Engineer: The target is reactive intermediate/imine deaminase: MKRVIFTNNAPAPIGPYSQAIENNGMLFISGQVPIDPATGKIVEGSIAEQTRQVMENIRAIVNAANFGNDLSKILKCTIYLSDMSLFGAMNEVYGTYFPTQPPARAAFAVKGLPLGALVEIEAVAMR

The starting antibody Fv is: VH: QVQLVQSGAEVKKPGASVKVSCKAFGYTFTDYLMHWVRQAPGQGLEWVGWIHPEEGVTNYAQKFQGRVTMTRDTSISTAYMELSRLRSDDTAVYYCARNTGDDLHLGIWGQGTMVTVSS VL: DIQMTQSPSSVSASVGDRVTIACRASESINNALNWYQQRPGKAPQLLIYAADDLESGVPSRFSGSGSGTDFTLTINSLQPEDFATYYCQQGGSLSLTFGGGTKLEIK

Modelled complex:
């Protein structure tokens, strides 16, 4: 039976989705945008600041689901960028969250992202 | 077809409260935020707040915090906005509007409800 | 809150003219800028979202541009039905704000 994951430490859903769904030890994390949940705004700054906020939103959801706090249970990330020129700086910040055995990954540019975000990341984790 | 239908015009005295309703048709009511936007005569658009109908979570513009309450009844796909301690400068057309998908552009609007506050 | 400044507050133009309307955000909203048309006595209607994407059914004479803090709505070859007030709105925050509006009067 699927379990709905919710935390005030990540942005609340604004449409027909959950922050994450768990079933049978698999955690499916909705794409996170760089909203600071305390202010409700996209964080100020470059792609580096936005990537950091996205990864912290993912961490909050992973923690709320009881999958730990170090992101070691993440198996797959998909990274959506507003432009491929942002990849290098995004990658530097992203890499700090996976010091060993980084997850499988896809990264590419899209036509547009919600709320004017420069980056959005979705993830899958397993216990 | 997607449609938002609002309650009729209201005339109120200063200090009273008003409750405007917005009934949703043609989509799953709990899937989207419901926004409220007002427009005083001859003036621009002013966002009042939104409610997430599934959870009942709300977000209000700071100007209205403490005077506005947004609620819903999911069994009849209806959102409500109540504004208390009315003043003459609350005279406005009040619209409900729905966001589209994961974004905050307002693609669907109700017809508007005129609220007149006069002594 | 993110403040939105629209200019001009009104403009008079003739059928067939090209009109531009400006909108400025007090902080960067990237491309999270939406434009609405409101005809007298009617609810607003979405024209453009994400700065430059036309809503379904909107004539191609409408276009949007800009990113960051500075945005423009352009109407090419004005038609009589374009007499309306136009509003920008930022969607880069969960607390929305609108510009003050631009009234387009057709001679």
């Amino acid at each position: 039976m699927k379990r709905v994951i919710f935390t005030n430490n990540a942005p609340a859903p604004i449409g027909p989705y959950s922050q994450a769904i768990e079933n049978n030890g698999m955690l499916f994390i909705s794409g996170q945008v760089p909203i600071d949940p305390a202010t409700g705004k996209i964080v100020e700054g470059s792609i580096a600041e936005q990537t950091r906020q996205v990864m912290e939103n993912i961490r909050a959801i992973v923690n709320a689901a009881n999958f730990g706090n170090d992101l070691s249970k993440i198996l797959k990330c998909t990274i959506y960028l507003s432009d491929m020129s942002l990849f290098g700086a995004m990658n530097e910040v992203y890499g700090t969250y996976f010091p060993t055995q980084p997850p499988a990954r896809a990264a590419f540019a899209v036509k547009g992202l919600p709320l004017g975000a420069l980056v959005e990341i979705e993830a899958v984790a397993m216990r | 077809q997607v449609q938002l239908v609002q309650s009729g015009a209201e005339v109120k005295k200063p200090g009273a409260s008003v409750k405007v309703s917005c009934k949703a048709f043609g989509y799953t009511f709990t899937d989207y935020l419901m926004h409220w936007v007002r427009q005083a005569p001859g003036q621009g658009l002013e966002w009042v707040g939104w409610i997430h109908p599934e959870e009942g979570v709300t977000n209000y513009a700071q100007k209205f915090q403490g005077r506005v309450t947004m609620t819903r009844d999911t069994s009849i796909s209806t959102a409500y906005m109540e504004l208390s301690r009315l003043r003459s400068d609350d005279t406005a057309v009040y619209y409900c509007a729905r966001n589209t998908g994961d974004d905050l552009h307002l693609g669907i609007w109700g017809q508007g409800t005129m609220v007149t506050v006069s002594s | 809150d993110i403040q939105m400044t629209q200019s001009p507050s009104s403009v008079s133009a003739s059928v067939g003219d090209r009109v531009t309307i400006a909108c400025r955000a007090s902080e960067s909203i990237n491309n999270a800028l939406n434009w609405y048309q409101q005809r007298p006595g009617k609810a607003p209607q979405l024209l453009i979202y994400a700065a430059d994407d036309l809503e379904s059914g909107v004539p191609s004479r409408f276009s949007g541009s800009g990113s960051g803090t500075d945005f423009t709505l352009t109407i090419n070859s004005l038609q009589p039905e374009d007499f309306a007030t136009y509003y920008c709105q930022q969607g880069g925050s969960l607390s929305l704000t609108f510009g003050g509006g631009t009234k387009l009067e057709i001679k």

How does it sit?

Analyst: All structures and binding outcomes here are computed, not measured. Numbering is sequential along each chain. Heavy-chain Asp31, Leu33 and Asn99 meet the target loop around Ile14 and Pro16, while heavy-chain Asp103 and Leu104 and light-chain Ala32 gather around target Leu115. Light-chain Leu94 lies against target Gly40, and light-chain Glu27 forms a salt bridge with target Lys41.

Engineer: If we put leucine in place of heavy-chain Asp103, do we lose affinity?

Analyst: Yes, predicted affinity falls sharply. This CDR-H3 aspartate hydrogen-bonds to the backbone of target Leu115, which a leucine side chain cannot do. That may be the cause, though the variant has no reliable modelled placement.

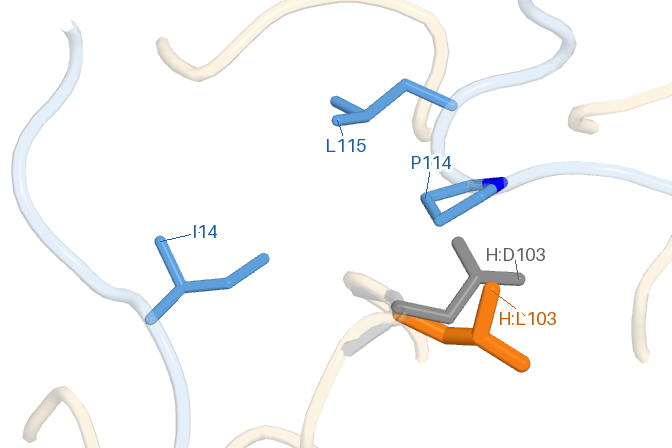
Leucine (orange) in place of heavy-chain Asp103 (gray), with target Ile14, Pro114 and Leu115 (blue). In every panel, a dashed line is a polar contact in that particular model; some don't hold up in repeat predictions, and the text doesn't count them.

Engineer: Does phenylalanine in place of heavy-chain Leu33, with tyrosine in place of heavy-chain Leu104, reduce affinity?

Analyst: Yes, computed affinity seems to decrease greatly. Both leucines rest against target Ile14. Two rings may crowd it, but the new arrangement is uncertain, and neither substitution can be blamed alone.

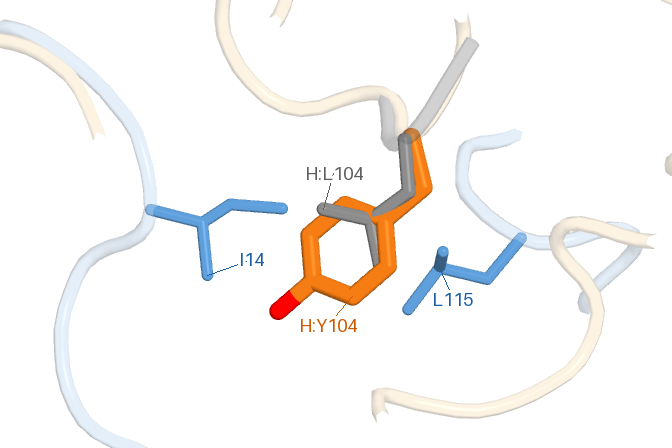
Tyrosine in place of heavy-chain Leu104, with target Ile14 and Leu115.

Engineer: Is binding lost with tyrosine in place of heavy-chain Glu55?

Analyst: No, predicted binding improves. The CDR-H2 glutamate has no lasting contact, whereas tyrosine lies against target Phe6 and Pro13, nonpolar surfaces that plausibly suit a ring. This becomes the parent sequence, the base for subsequent substitutions.

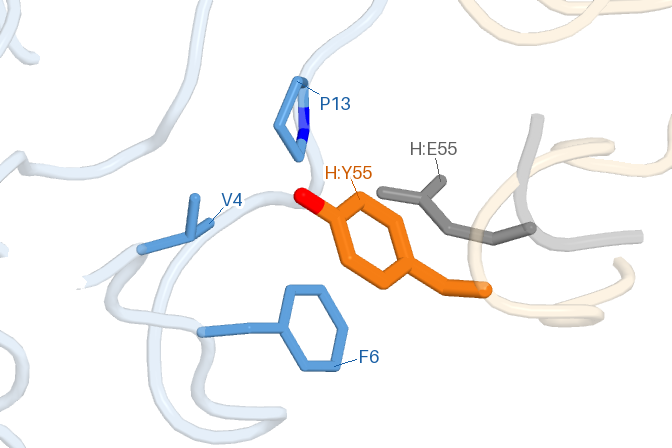
Tyrosine in place of heavy-chain Glu55, with target Val4, Phe6 and Pro13.

Engineer: With asparagine in place of heavy-chain Tyr32 and tyrosine in place of heavy-chain His52, do we lose affinity?

Analyst: Yes, modelled affinity falls steeply. Heavy-chain position 32 gives up packing on target Pro16 and only grazes Ile14. Heavy-chain Tyr52 still meets target Pro13, but without histidine's hydrogen bond to its backbone. Either substitution could be responsible.

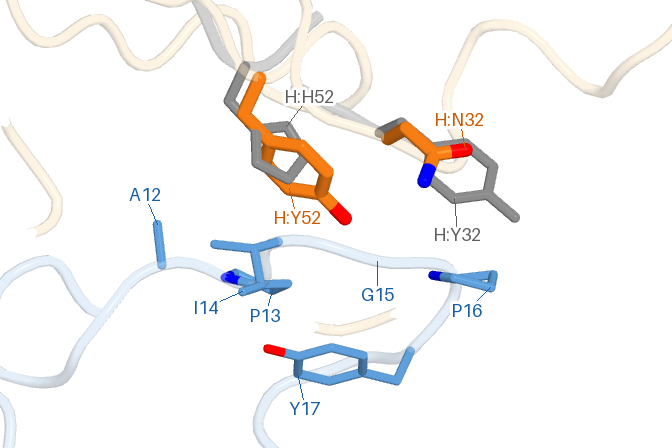
Tyrosine in place of heavy-chain His52 and asparagine in place of heavy-chain Tyr32, with target Pro13, Ile14 and Pro16.

Engineer: Does methionine in place of heavy-chain His52 reduce affinity?

Analyst: No, predicted affinity seems steady. Methionine only brushes target Pro13, suggesting that histidine's packing and hydrogen bond there are dispensable. The parent sequence stays.

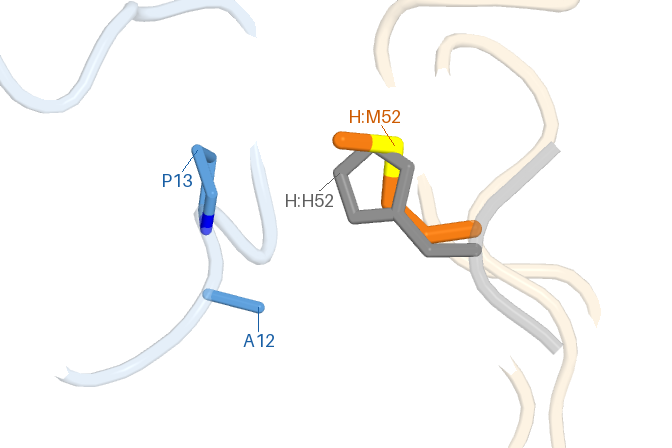
Methionine in place of heavy-chain His52, with target Ala12 and Pro13.

Engineer: Is binding lost with glutamine in place of heavy-chain His52?

Analyst: No, a gain is predicted, and glutamine joins the parent sequence. Like methionine, it hardly reaches target Pro13, so local contacts don't explain the gain. The benefit may be indirect: light-chain Gly92 gains a backbone hydrogen bond with target Ile42, and packing on target Pro114 passes from heavy-chain Asp102 to Asp103.

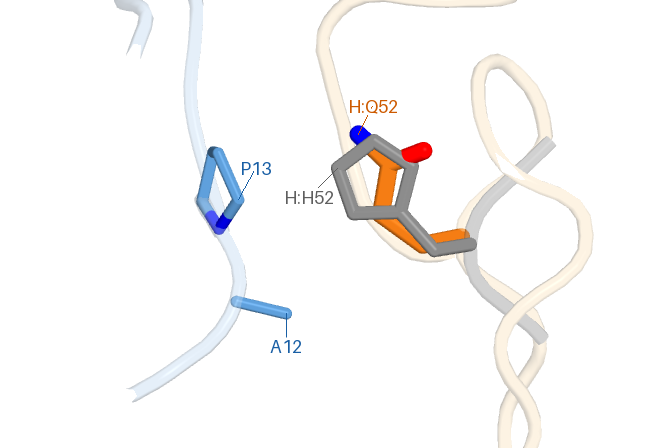
Glutamine in place of heavy-chain His52, with target Ala12 and Pro13.

Engineer: If we put phenylalanine in place of heavy-chain Leu104 and leucine in place of light-chain Asp53, do we lose affinity?

Analyst: Yes, computed affinity drops greatly. Phenylalanine keeps leucine's contacts with target Ile14 and Leu115, while the CDR-L2 substitution removes a salt bridge to target Lys111. This trial cannot separate added bulk from lost charge.

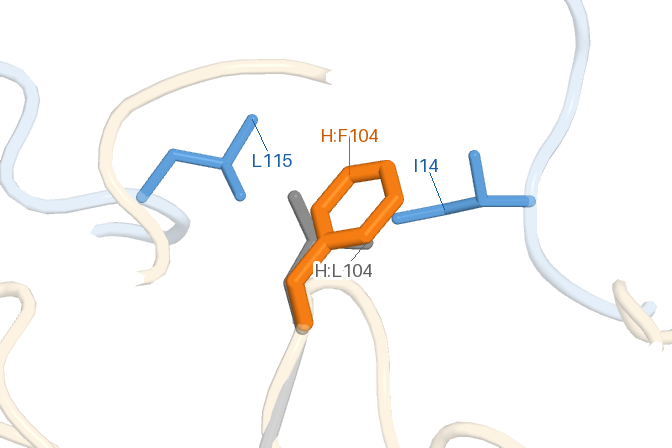
Phenylalanine in place of heavy-chain Leu104, with target Ile14 and Leu115.

Engineer: Does leucine in place of heavy-chain Asp103 reduce affinity in the current parent sequence?

Analyst: Yes, predicted affinity again seems to decrease sharply. Leucine retains packing on target Pro114 but loses the hydrogen bond to the Leu115 backbone, which suggests the polar contact is what matters.

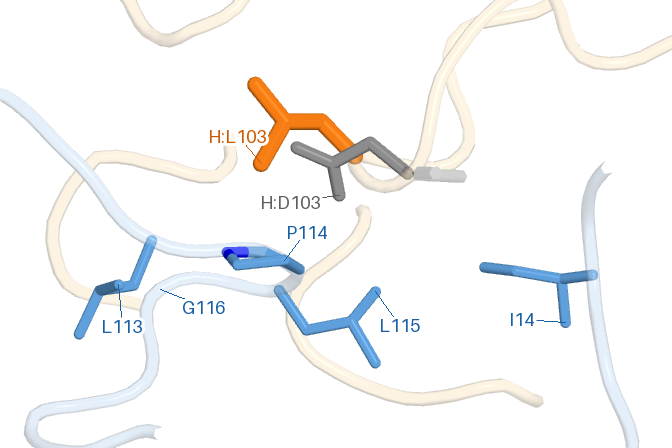
Leucine in place of heavy-chain Asp103, with target Pro114, Leu115 and Gly116.

Engineer: Is binding lost with alanine in place of heavy-chain Tyr55?

Analyst: Yes, modelled binding declines steeply. Packing on target Phe6 and Pro13 disappears, presumably because a methyl group cannot reach them. Heavy-chain Asp31 also loses its backbone hydrogen bond with target Gly15.

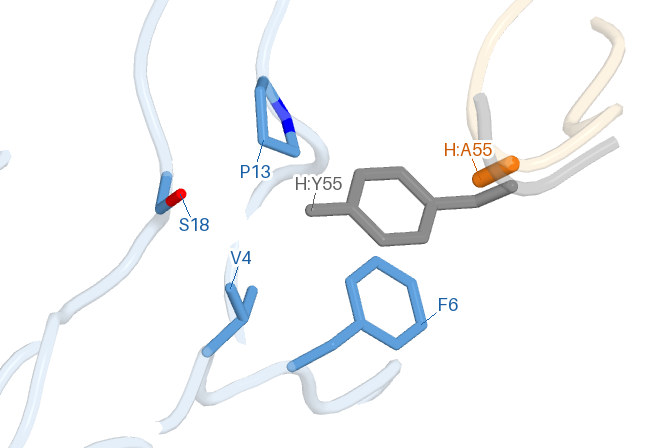
Alanine in place of heavy-chain Tyr55, with target Phe6 and Pro13.

Engineer: With tryptophan in place of heavy-chain Val57, do we lose affinity?

Analyst: Yes, predicted affinity falls a long way. This CDR-H2 valine skims target Phe6 and Asn8, while tryptophan presses against Phe6 and Ala12. However, heavy-chain Asp31, Tyr55 and Asp103 lose contacts with target Gly15, Pro13 and Pro114 respectively, so the large ring may unsettle the wider interface.

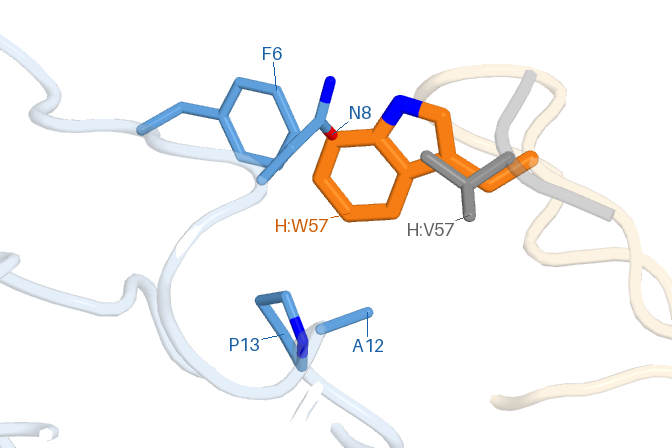
Tryptophan in place of heavy-chain Val57, with target Phe6, Asn8 and Ala12.

Engineer: Does serine in place of light-chain Gly92, with tyrosine in place of light-chain Leu94, reduce affinity?

Analyst: No, computed affinity seems to increase, and both CDR-L3 substitutions enter the parent sequence. Serine keeps the backbone hydrogen bond with target Ile42. Tyrosine retains leucine's contacts with target Ile35 and Gly40, adds packing on Pro11 and Ile14, and hydrogen-bonds to the Ala12 backbone. A hydroxyl-tipped ring could suit that mixed surface, but neither substitution is tested alone.

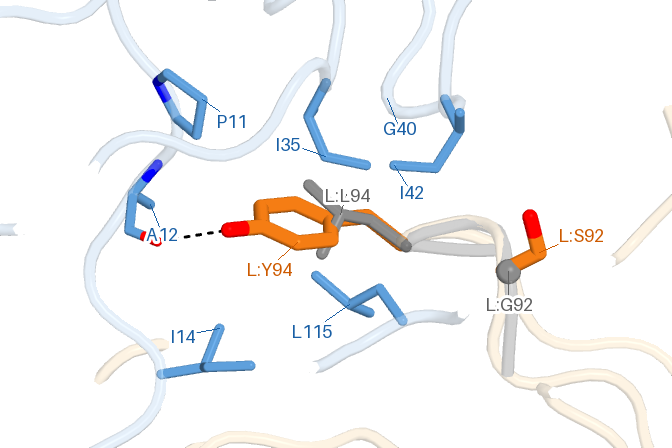
Tyrosine in place of light-chain Leu94 and serine in place of light-chain Gly92, with target Pro11, Ala12, Gly40 and Ile42.

Engineer: Is binding lost with tryptophan in place of heavy-chain Asn99?

Analyst: Yes, predicted binding declines severely. This CDR-H3 asparagine hydrogen-bonds to the backbone of target Ile14. Tryptophan may be too large to stand in, though there is no dependable structure to show it.

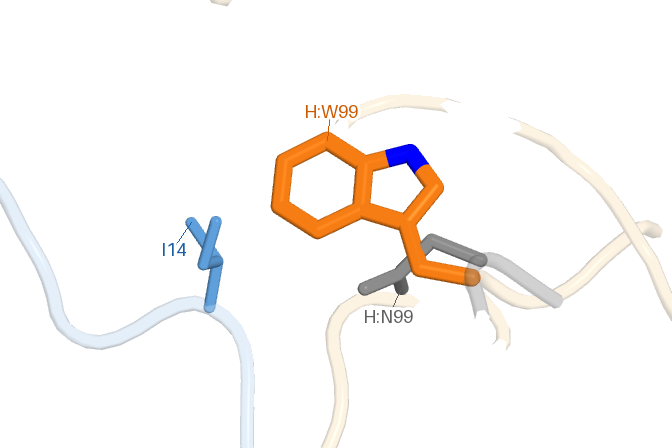
Tryptophan in place of heavy-chain Asn99, with target Ile14.

Engineer: If we put tryptophan in place of heavy-chain Leu33 and threonine in place of light-chain Tyr94, do we lose affinity?

Analyst: No, modelled affinity is kept, and the parent sequence stays. Tryptophan extends leucine's packing from target Ile14 to Ala12 and Pro13, and hydrogen-bonds to the Pro13 backbone. Threonine keeps only target Gly40 among tyrosine's partners. Gains and losses may cancel.

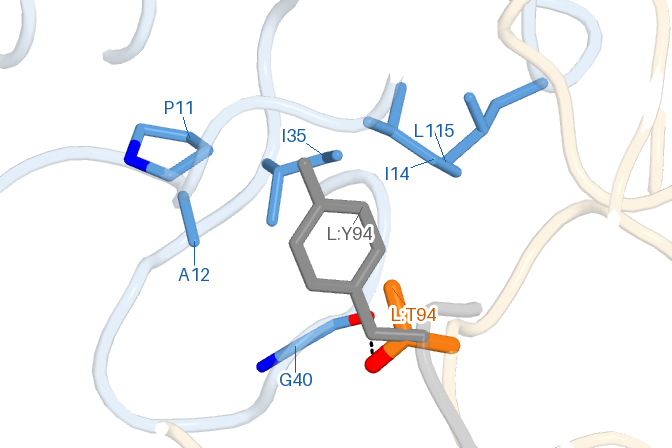
Threonine in place of light-chain Tyr94, with target Pro11, Ile35 and Gly40.

Engineer: Does tryptophan in place of heavy-chain Leu104 reduce affinity?

Analyst: Yes, predicted affinity seems to decrease greatly. Tryptophan still meets target Ile14 and Leu115, but light-chain Tyr94 loses target Ile14, and heavy-chain Asp102 loses target Tyr17. The bulk probably displaces its neighbours.

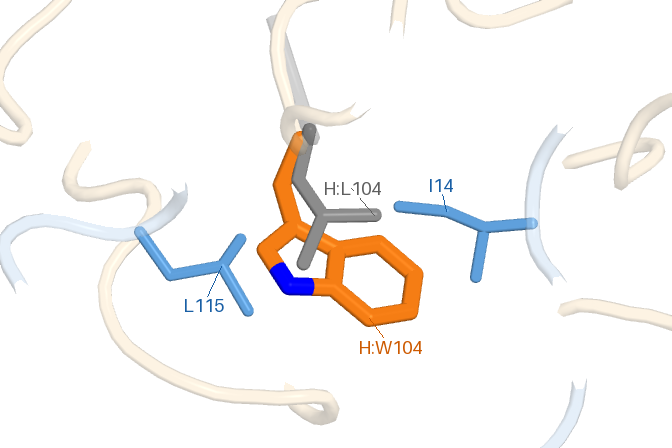
Tryptophan in place of heavy-chain Leu104, with target Ile14 and Leu115.

Engineer: Is binding lost with phenylalanine in place of heavy-chain Tyr55 and lysine in place of heavy-chain Asn99?

Analyst: Yes, computed binding declines sharply. The complex is too uncertain to show whether packing on target Phe6 and Pro13, or the hydrogen bond to Ile14, survives. Losing asparagine is a plausible cause, given the tryptophan trial there, but phenylalanine may contribute.

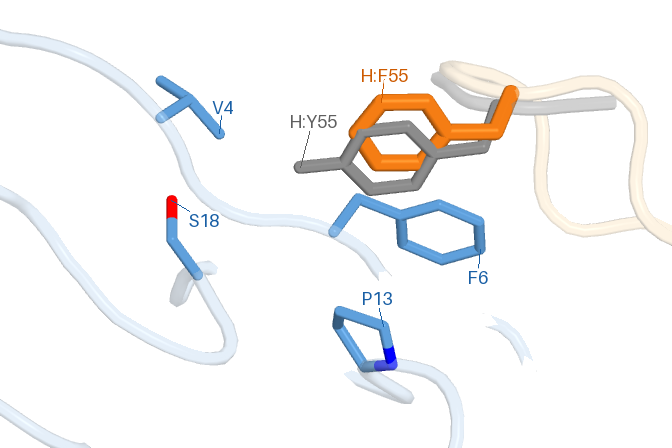
Phenylalanine in place of heavy-chain Tyr55, with target Phe6 and Pro13.

Engineer: With serine in place of light-chain Gly91 and leucine in place of light-chain Tyr94, do we lose affinity?

Analyst: No, predicted affinity holds, and the parent sequence stays. Serine, like glycine, just grazes target Leu115. Leucine keeps target Ile35 and Gly40 but gives up Pro11, Ala12 and Ile14. The contacts don't explain the steady result, and tyrosine's extra reach may not be essential.

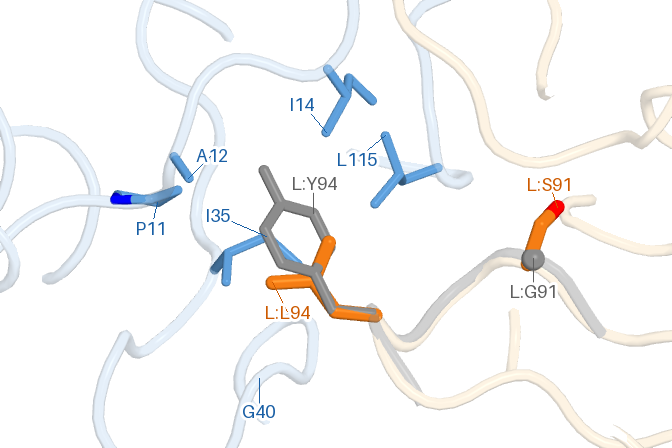
Leucine in place of light-chain Tyr94 and serine in place of light-chain Gly91, with target Ile35, Gly40 and Leu115.

Engineer: Which design comes out best?

Analyst: The one with heavy-chain Gln52 and Tyr55 and light-chain Ser92 and Tyr94: VH: QVQLVQSGAEVKKPGASVKVSCKAFGYTFTDYLMHWVRQAPGQGLEWVGWIQPEYGVTNYAQKFQGRVTMTRDTSISTAYMELSRLRSDDTAVYYCARNTGDDLHLGIWGQGTMVTVSS VL: DIQMTQSPSSVSASVGDRVTIACRASESINNALNWYQQRPGKAPQLLIYAADDLESGVPSRFSGSGSGTDFTLTINSLQPEDFATYYCQQGSSYSLTFGGGTKLEIK

It is predicted to bind far better than the start, with a confidently modelled interface.

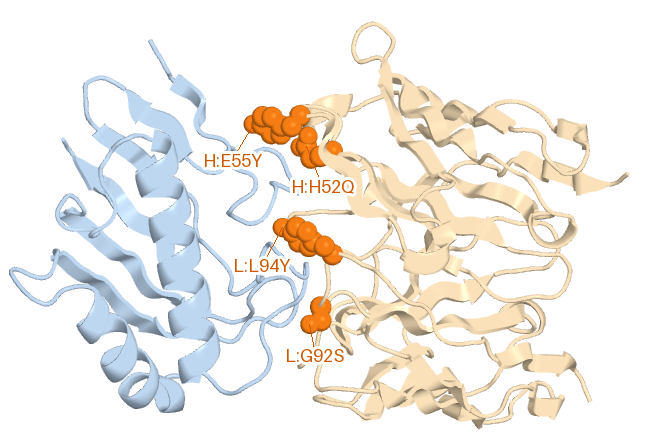
The final complex, with the target pale blue, the binder pale orange and side chains that differ from the start as orange spheres.

Engineer: What does this target want from a binder?

Analyst: The predictions favor hydrogen bonds to its loop backbones, alongside well-sized nonpolar packing. Small polar side chains at heavy-chain Asn99 and Asp103 hold the backbone of target Ile14 and Leu115, while medium-sized heavy-chain Leu104 packs against both. Heavy-chain Tyr55 supplies a ring for target Phe6 and Pro13, and glutamine fares best among the residues tried at heavy-chain position 52. Light-chain Ser92 and Tyr94, near target Ile42 and Gly40, are favored as a pair, though position 94 appears tolerant.

The predictions argue against leucine at heavy-chain 103, alanine at heavy-chain 55, and tryptophan at heavy-chain 57, 99 or 104. Every variant with a ring at heavy-chain 104 fares far worse, although only tryptophan is tested alone. Added bulk seems worthwhile only where it leaves the neighbouring contacts intact.